The target is a transporter from Campylobacterota, possibly a single domain of it.

Target sequence: MKISARNQIKATVASMTTGMVNERLALLTSKGAKLSSVITSESAKEMSLKEGDTVTALFKATHVMLSTAHIDGISARNQLEGTIENVVKGMVSTEITLVTEGGEQIVSIITNEAAEELGLESGQKAVAIIKSSDIMVAK

Starting nanobody, numbered sequentially along the chain: QVQLVETGGGLVQPGGSLRLSCTASGFTFSKYGMTWYRQAPGKQRELVAVIAADGDYTNYTDSVRGRFTISRDNTKNMVYLQMNSLKPEDTAVYYCNVAGTDSWGQGTQVTVSS

Predicted complex (target, then binder):
């Protein structure tokens, strides 16, 4: 698959909730985590998407926010706890690889300033925060 | 090599109960989500239930909600499907599967006949 999204996670479509213009998906990843995704009803129809399908959840590293702890009262539906495995500082941005408790690797790209302010280092705990609307699915 | 073995199927009257078991080996079971599917004669395989690796998320297809319960025992590498209030429409071969993969068991037959 040729796509620029750095995060590609195999999952089963565990549920679909049909709205007028959107489908809300619960995805059970192969490493046993739940991801929430929202796609258009048109896309779901074009893909013939149904519960039980195996899909790939796709999201860009720049759409993954990081925090040092779970955040109450935020609209992002996905907060995945894990441990920082790798930190690669570039010229203006820092690439961080987080490994969730179940073993999923998630790549985030944030500004150098944010990474320094949060004190993000290998071995520390962090939470990946991803909006459900930023998670695409491919079949 | 991933191996999944389903047991517990059989013939039961409508309204009866069965408990299906799936024994898993060849992978770190406690780190993977598990699913149950079923396939009736002449039909496509359909999702029945899912369970997250630590058991803190479960979900069911509408036709079994409230009647079936998925559970897991990570110390025994087992996933279970408790099926209560069985109906003839539940007649199918039941398969366990590692979520998001093409790893399947051989299936166990459940027959609900009046």

All structures and effects described here are computed, and none is measured by experiment.

With tyrosine 32 to leucine in CDR1, the binder is predicted to bind the target far more tightly. Tyr32 rests against target Ser30 and Lys31 and hydrogen bonds to the lysine. Leu32 only grazes these residues and target Gly32, while binder Val98 gains a contact with target Ser30. The smaller side chain may let the neighbouring loops settle better, although the contacts alone do not explain so large a gain. This mutant becomes the parent sequence.

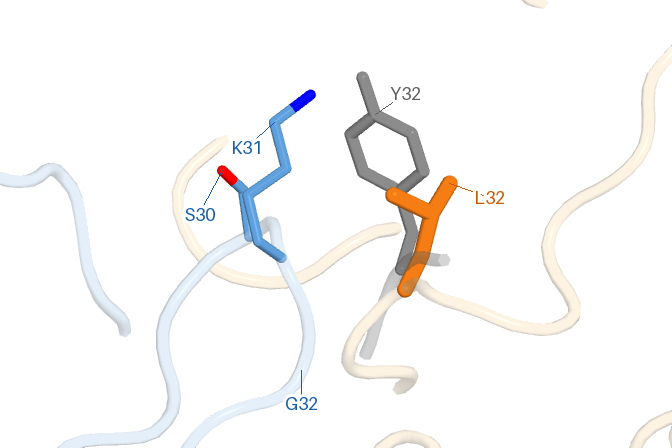
Tyrosine 32 to leucine, with the old side chain in gray, the new one in orange, and target Ser30, Lys31 and Gly32 in blue. Each close-up shows one of several predicted models, with close polar atoms joined by dashes; some don't hold up in repeat predictions, and the text doesn't count them.

For glycine 33 to proline in CDR1, predicted binding deteriorates sharply relative to the parent sequence. Gly33 makes a backbone-to-backbone hydrogen bond with target Ser30, and the mutant cannot be placed reliably on the target. Proline adds bulk, restricts the backbone and lacks an amide hydrogen, any of which could disturb such a close approach of two main chains. Gly33 stays.

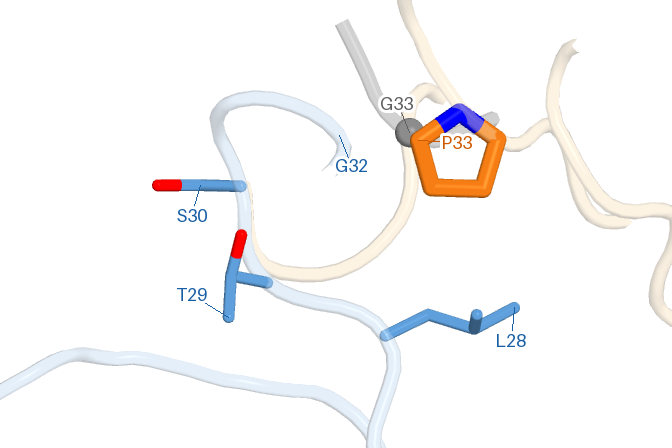
Glycine 33 to proline, with target Leu28, Thr29, Ser30 and Gly32.

Valine 50 to isoleucine in the binder's CDR2: likely a much poorer binder than the parent sequence, by prediction. Val50 makes a nonpolar contact with target Ala14. Isoleucine keeps that chemistry and adds just one carbon, yet no dependable complex emerges, which suggests there is little spare room here. The substitution is dropped.

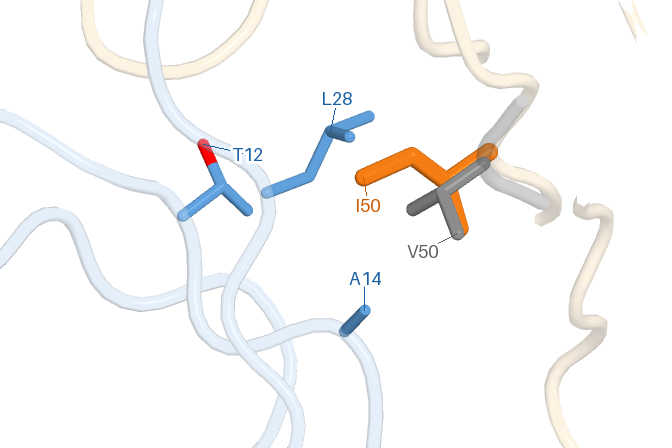
Valine 50 to isoleucine, with target Thr12, Ala14 and Leu28.

With the parent sequence as the baseline, glycine 33 to alanine greatly lowers computed affinity. Ala33 keeps the backbone bond to target Ser30 and adds a contact with target Leu28. However, binder Ala53 loses both its backbone bond and its packing with target Gly32, and binder Leu47 loses target Ala14. The added methyl group seems to act as a wedge, gaining a local contact at the expense of the wider fit. Glycine is retained.

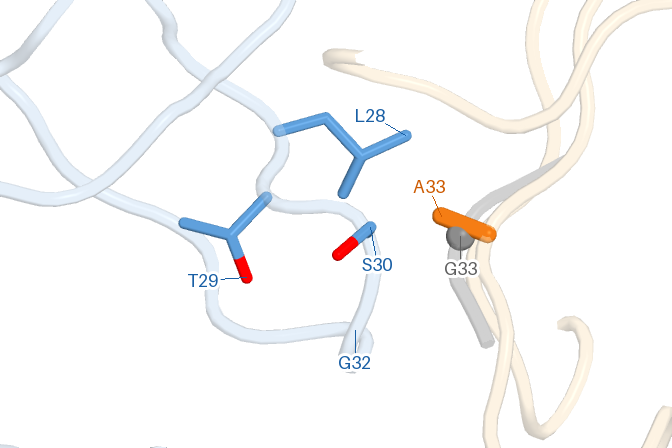
Glycine 33 to alanine, with target Leu28, Thr29, Ser30 and Gly32.

With alanine 99 to histidine in CDR3, the modelled binder appears to hold the target far less tightly. The methyl group of Ala99 lies against target Leu28, a natural nonpolar pairing. The mutant has no trustworthy bound structure, but a larger, polar ring plausibly fits poorly beside that leucine. The parent sequence is unchanged.

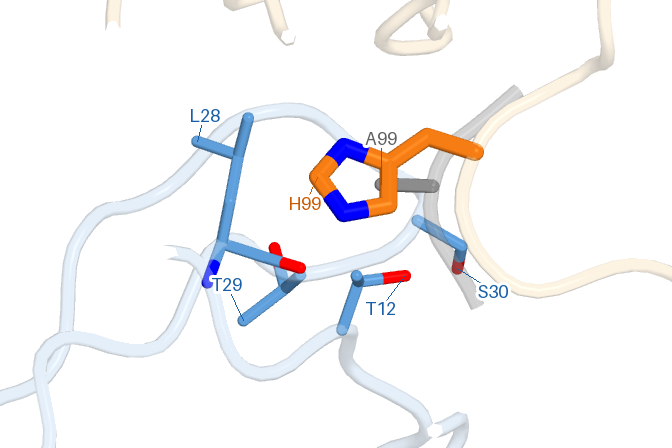
Alanine 99 to histidine, with target Thr12, Leu28, Thr29 and Ser30.

For glycine 100 to threonine in CDR3, computed binding falls far below that of the parent sequence. Gly100 hydrogen bonds through its backbone to target Thr12, whereas the contacts of Thr100 are unknown because the mutant's placement is uncertain. A side chain here may crowd the target or disfavor the loop shape that presents this bond. Gly100 stays.

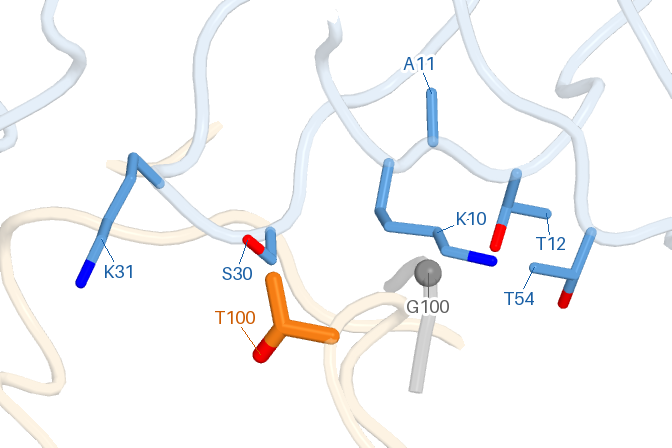
Glycine 100 to threonine, laid onto the parent's pose, with target Lys10, Ala11, Thr12 and Thr54 among the residues drawn.

Asparagine 59 to tyrosine in the binder's CDR2: expected to be a far poorer binder than the parent sequence. Asn59 hydrogen bonds to the backbone of target Ala14. With tyrosine, no binding arrangement is predicted with confidence. The long aromatic side chain is probably too big for a spot that a short polar group already reaches. It is not carried forward.

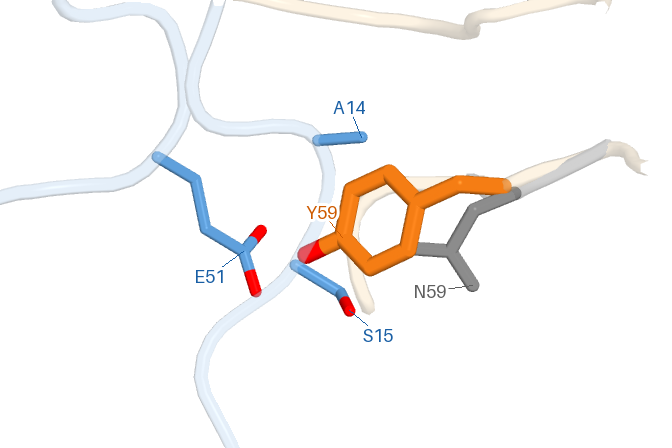
Asparagine 59 to tyrosine, laid onto the parent's pose, with target Ala14, Ser15 and Glu51.

Against the parent sequence, valine 98 to isoleucine in CDR3 keeps predicted affinity near baseline. Val98 sits against target Ser30, while Ile98 only brushes it. Loosening this contact has little apparent cost, so it is unlikely to be the whole reason for the earlier gain with Leu32. The parent sequence keeps Val98.

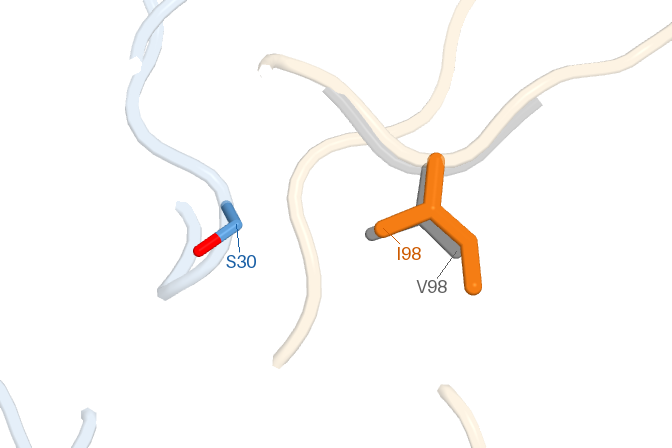
Valine 98 to isoleucine, with target Ser30.

With alanine 52 to tryptophan in CDR2, the binder is predicted to bind much less tightly. Ala52 makes only glancing contact with target Leu28 and Gly32, and the mutant finds no reliable position on the target. A light contact need not mean an open cavity: the indole ring may push apart the backbones that pair next door, at binder Ala53 and target Gly32. Ala52 is retained.

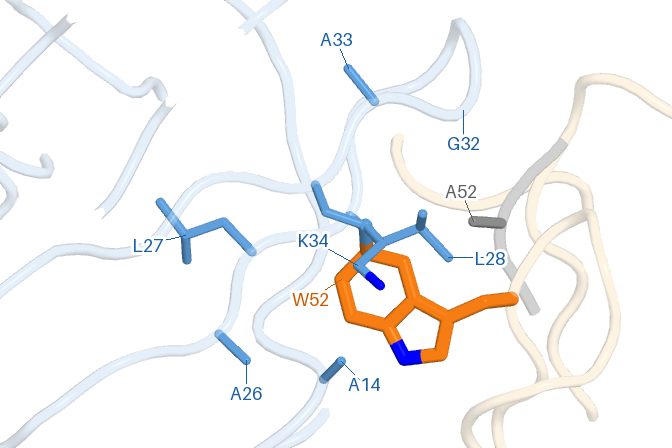
Alanine 52 to tryptophan, with target residues including Ala14, Ala26, Leu28, Gly32 and Lys34.

For glycine 100 to tyrosine, predicted binding deteriorates severely relative to the parent sequence. The complex is too uncertain to show whether the backbone bond to target Thr12 survives. A small branched residue and a large aromatic one fare alike here, which points to a need for glycine's compactness or flexibility. The substitution is dropped.

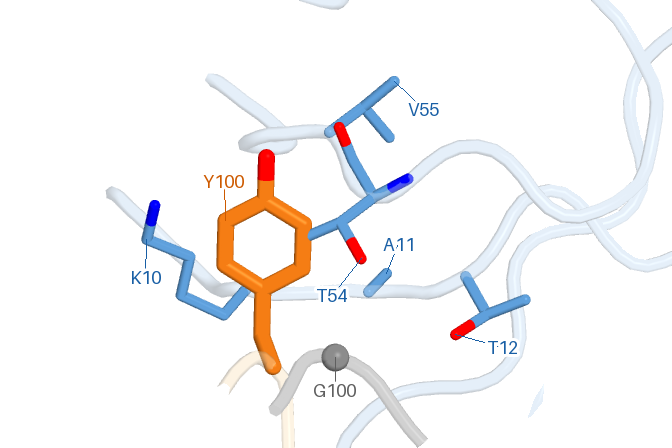
Glycine 100 to tyrosine, laid onto the parent's pose, with target Lys10, Ala11, Thr12, Thr54 and Val55.

Lysine 31 to tyrosine in the binder's CDR1: predicted to be about on par with the parent sequence. Binder Lys31 hydrogen bonds to the backbone of target Glu101 and leans on target Gly102. Tyr31 lies against both and forms a main-chain bond with target Gly32, while binder Ala99 gains one with target Ser30. The new contacts bring no clear benefit, perhaps because they only offset the lost bond. Lys31 stays in the binder.

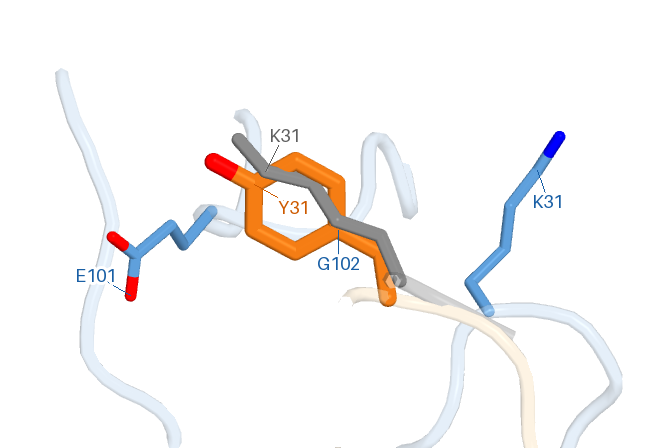
Binder lysine 31 to tyrosine, with target Lys31, Glu101 and Gly102.

With the parent sequence as the baseline, asparagine 59 to aspartate raises computed affinity for the target. Asn59 bonds to the backbone of target Ala14, and Asp59 bonds instead to the adjacent target Ser15. Aspartate is nearly the same size as asparagine, and its carboxylate is a strong hydrogen bond acceptor, so it may improve the polar contact without the bulk of tyrosine. This mutant, carrying Leu32 and Asp59, becomes the parent sequence.

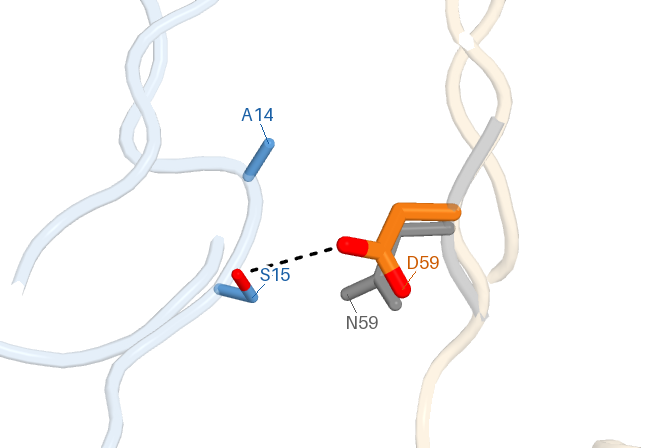
Asparagine 59 to aspartate, with target Ala14 and Ser15.

With glycine 33 to serine, the modelled binder appears to bind far less tightly than the new parent sequence. Ser33 touches target Leu28 but gives up the backbone bond to target Ser30. Binder Ala53 also loses its bond and packing with target Gly32, and binder Tyr57 comes away from target Ala14. As with alanine, a small side chain in CDR1 seems enough to unseat CDR2. Glycine is kept.

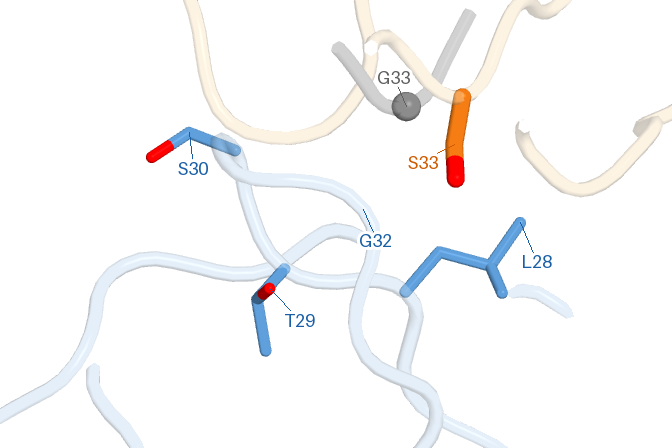
Glycine 33 to serine, with target Leu28, Thr29, Ser30 and Gly32.

For valine 50 to alanine, predicted binding persists essentially unchanged relative to the parent sequence. Val50 now contacts both Ala14 and Leu28 of the target. Ala50 hardly reaches either, but binder Tyr57 picks up target Ala26, which may compensate. Taken with the isoleucine mutant, this suggests that the position tolerates shrinking much better than growing. With no clear gain, Val50 stays.

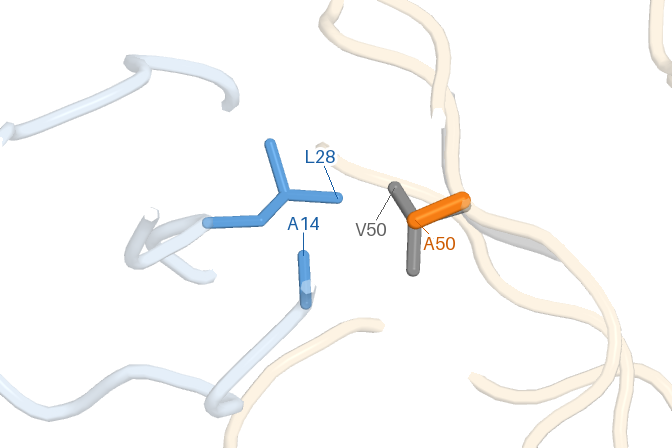
Valine 50 to alanine, with target Ala14 and Leu28.

Glycine 33 to glutamine in the binder: expected to be a much poorer binder than the parent sequence. Where glycine pairs with the backbone of target Ser30, glutamine yields no credible bound structure. Its long side chain presumably cannot fit where even a methyl group disturbs the interface. The substitution is not kept.

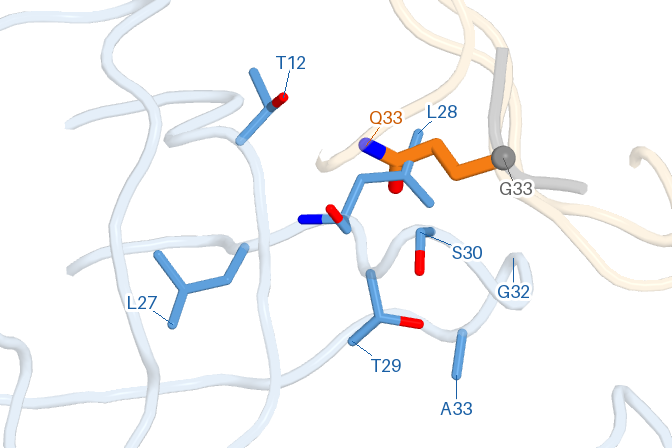
Glycine 33 to glutamine, laid onto the parent's pose, with target residues including Thr12, Leu28, Ser30 and Gly32.

The best design overall combines tyrosine 32 to leucine with asparagine 59 to aspartate. It is predicted to bind far better than the starting nanobody, and its interface is modelled with confidence.

Final sequence: QVQLVETGGGLVQPGGSLRLSCTASGFTFSKLGMTWYRQAPGKQRELVAVIAADGDYTDYTDSVRGRFTISRDNTKNMVYLQMNSLKPEDTAVYYCNVAGTDSWGQGTQVTVSS

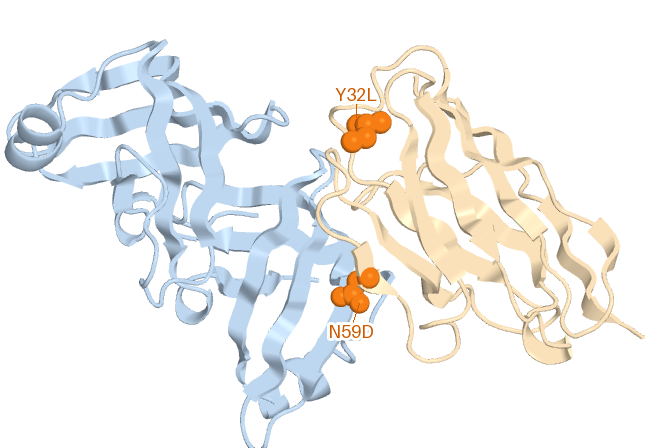
The whole final complex, with the target in pale blue, the binder in pale orange, and binder Leu32 and Asp59 as orange spheres.

The predictions favor a binder that brings its backbone close to this target. Binder Gly33 and Ala53 pair with the main chain of target Ser30 and Gly32, and the backbone of binder Gly100 bonds to target Thr12. Small nonpolar side chains, Val50 and Ala99, cover the patch formed by target Ala14 and Leu28. Around them, framework Tyr37 bonds to target Gly52, framework Leu47 meets target Ala14, Glu51 and Gly52, and binder Tyr57 lies against target Ala14 and Lys34, though no mutant tests these three binder positions.

On the binder, the predictions favor leucine over tyrosine at 32, aspartate at 59 facing target Ser15, glycine at 33 and 100, alanine at 52 and 99, and valine or alanine at 50. Tyrosine at 31 and isoleucine at 98 are tolerated without clear benefit. What they disfavor is added bulk where the chains approach closely: every replacement tried for Gly33 or Gly100, isoleucine at 50, and rings at 52, 59 and 99.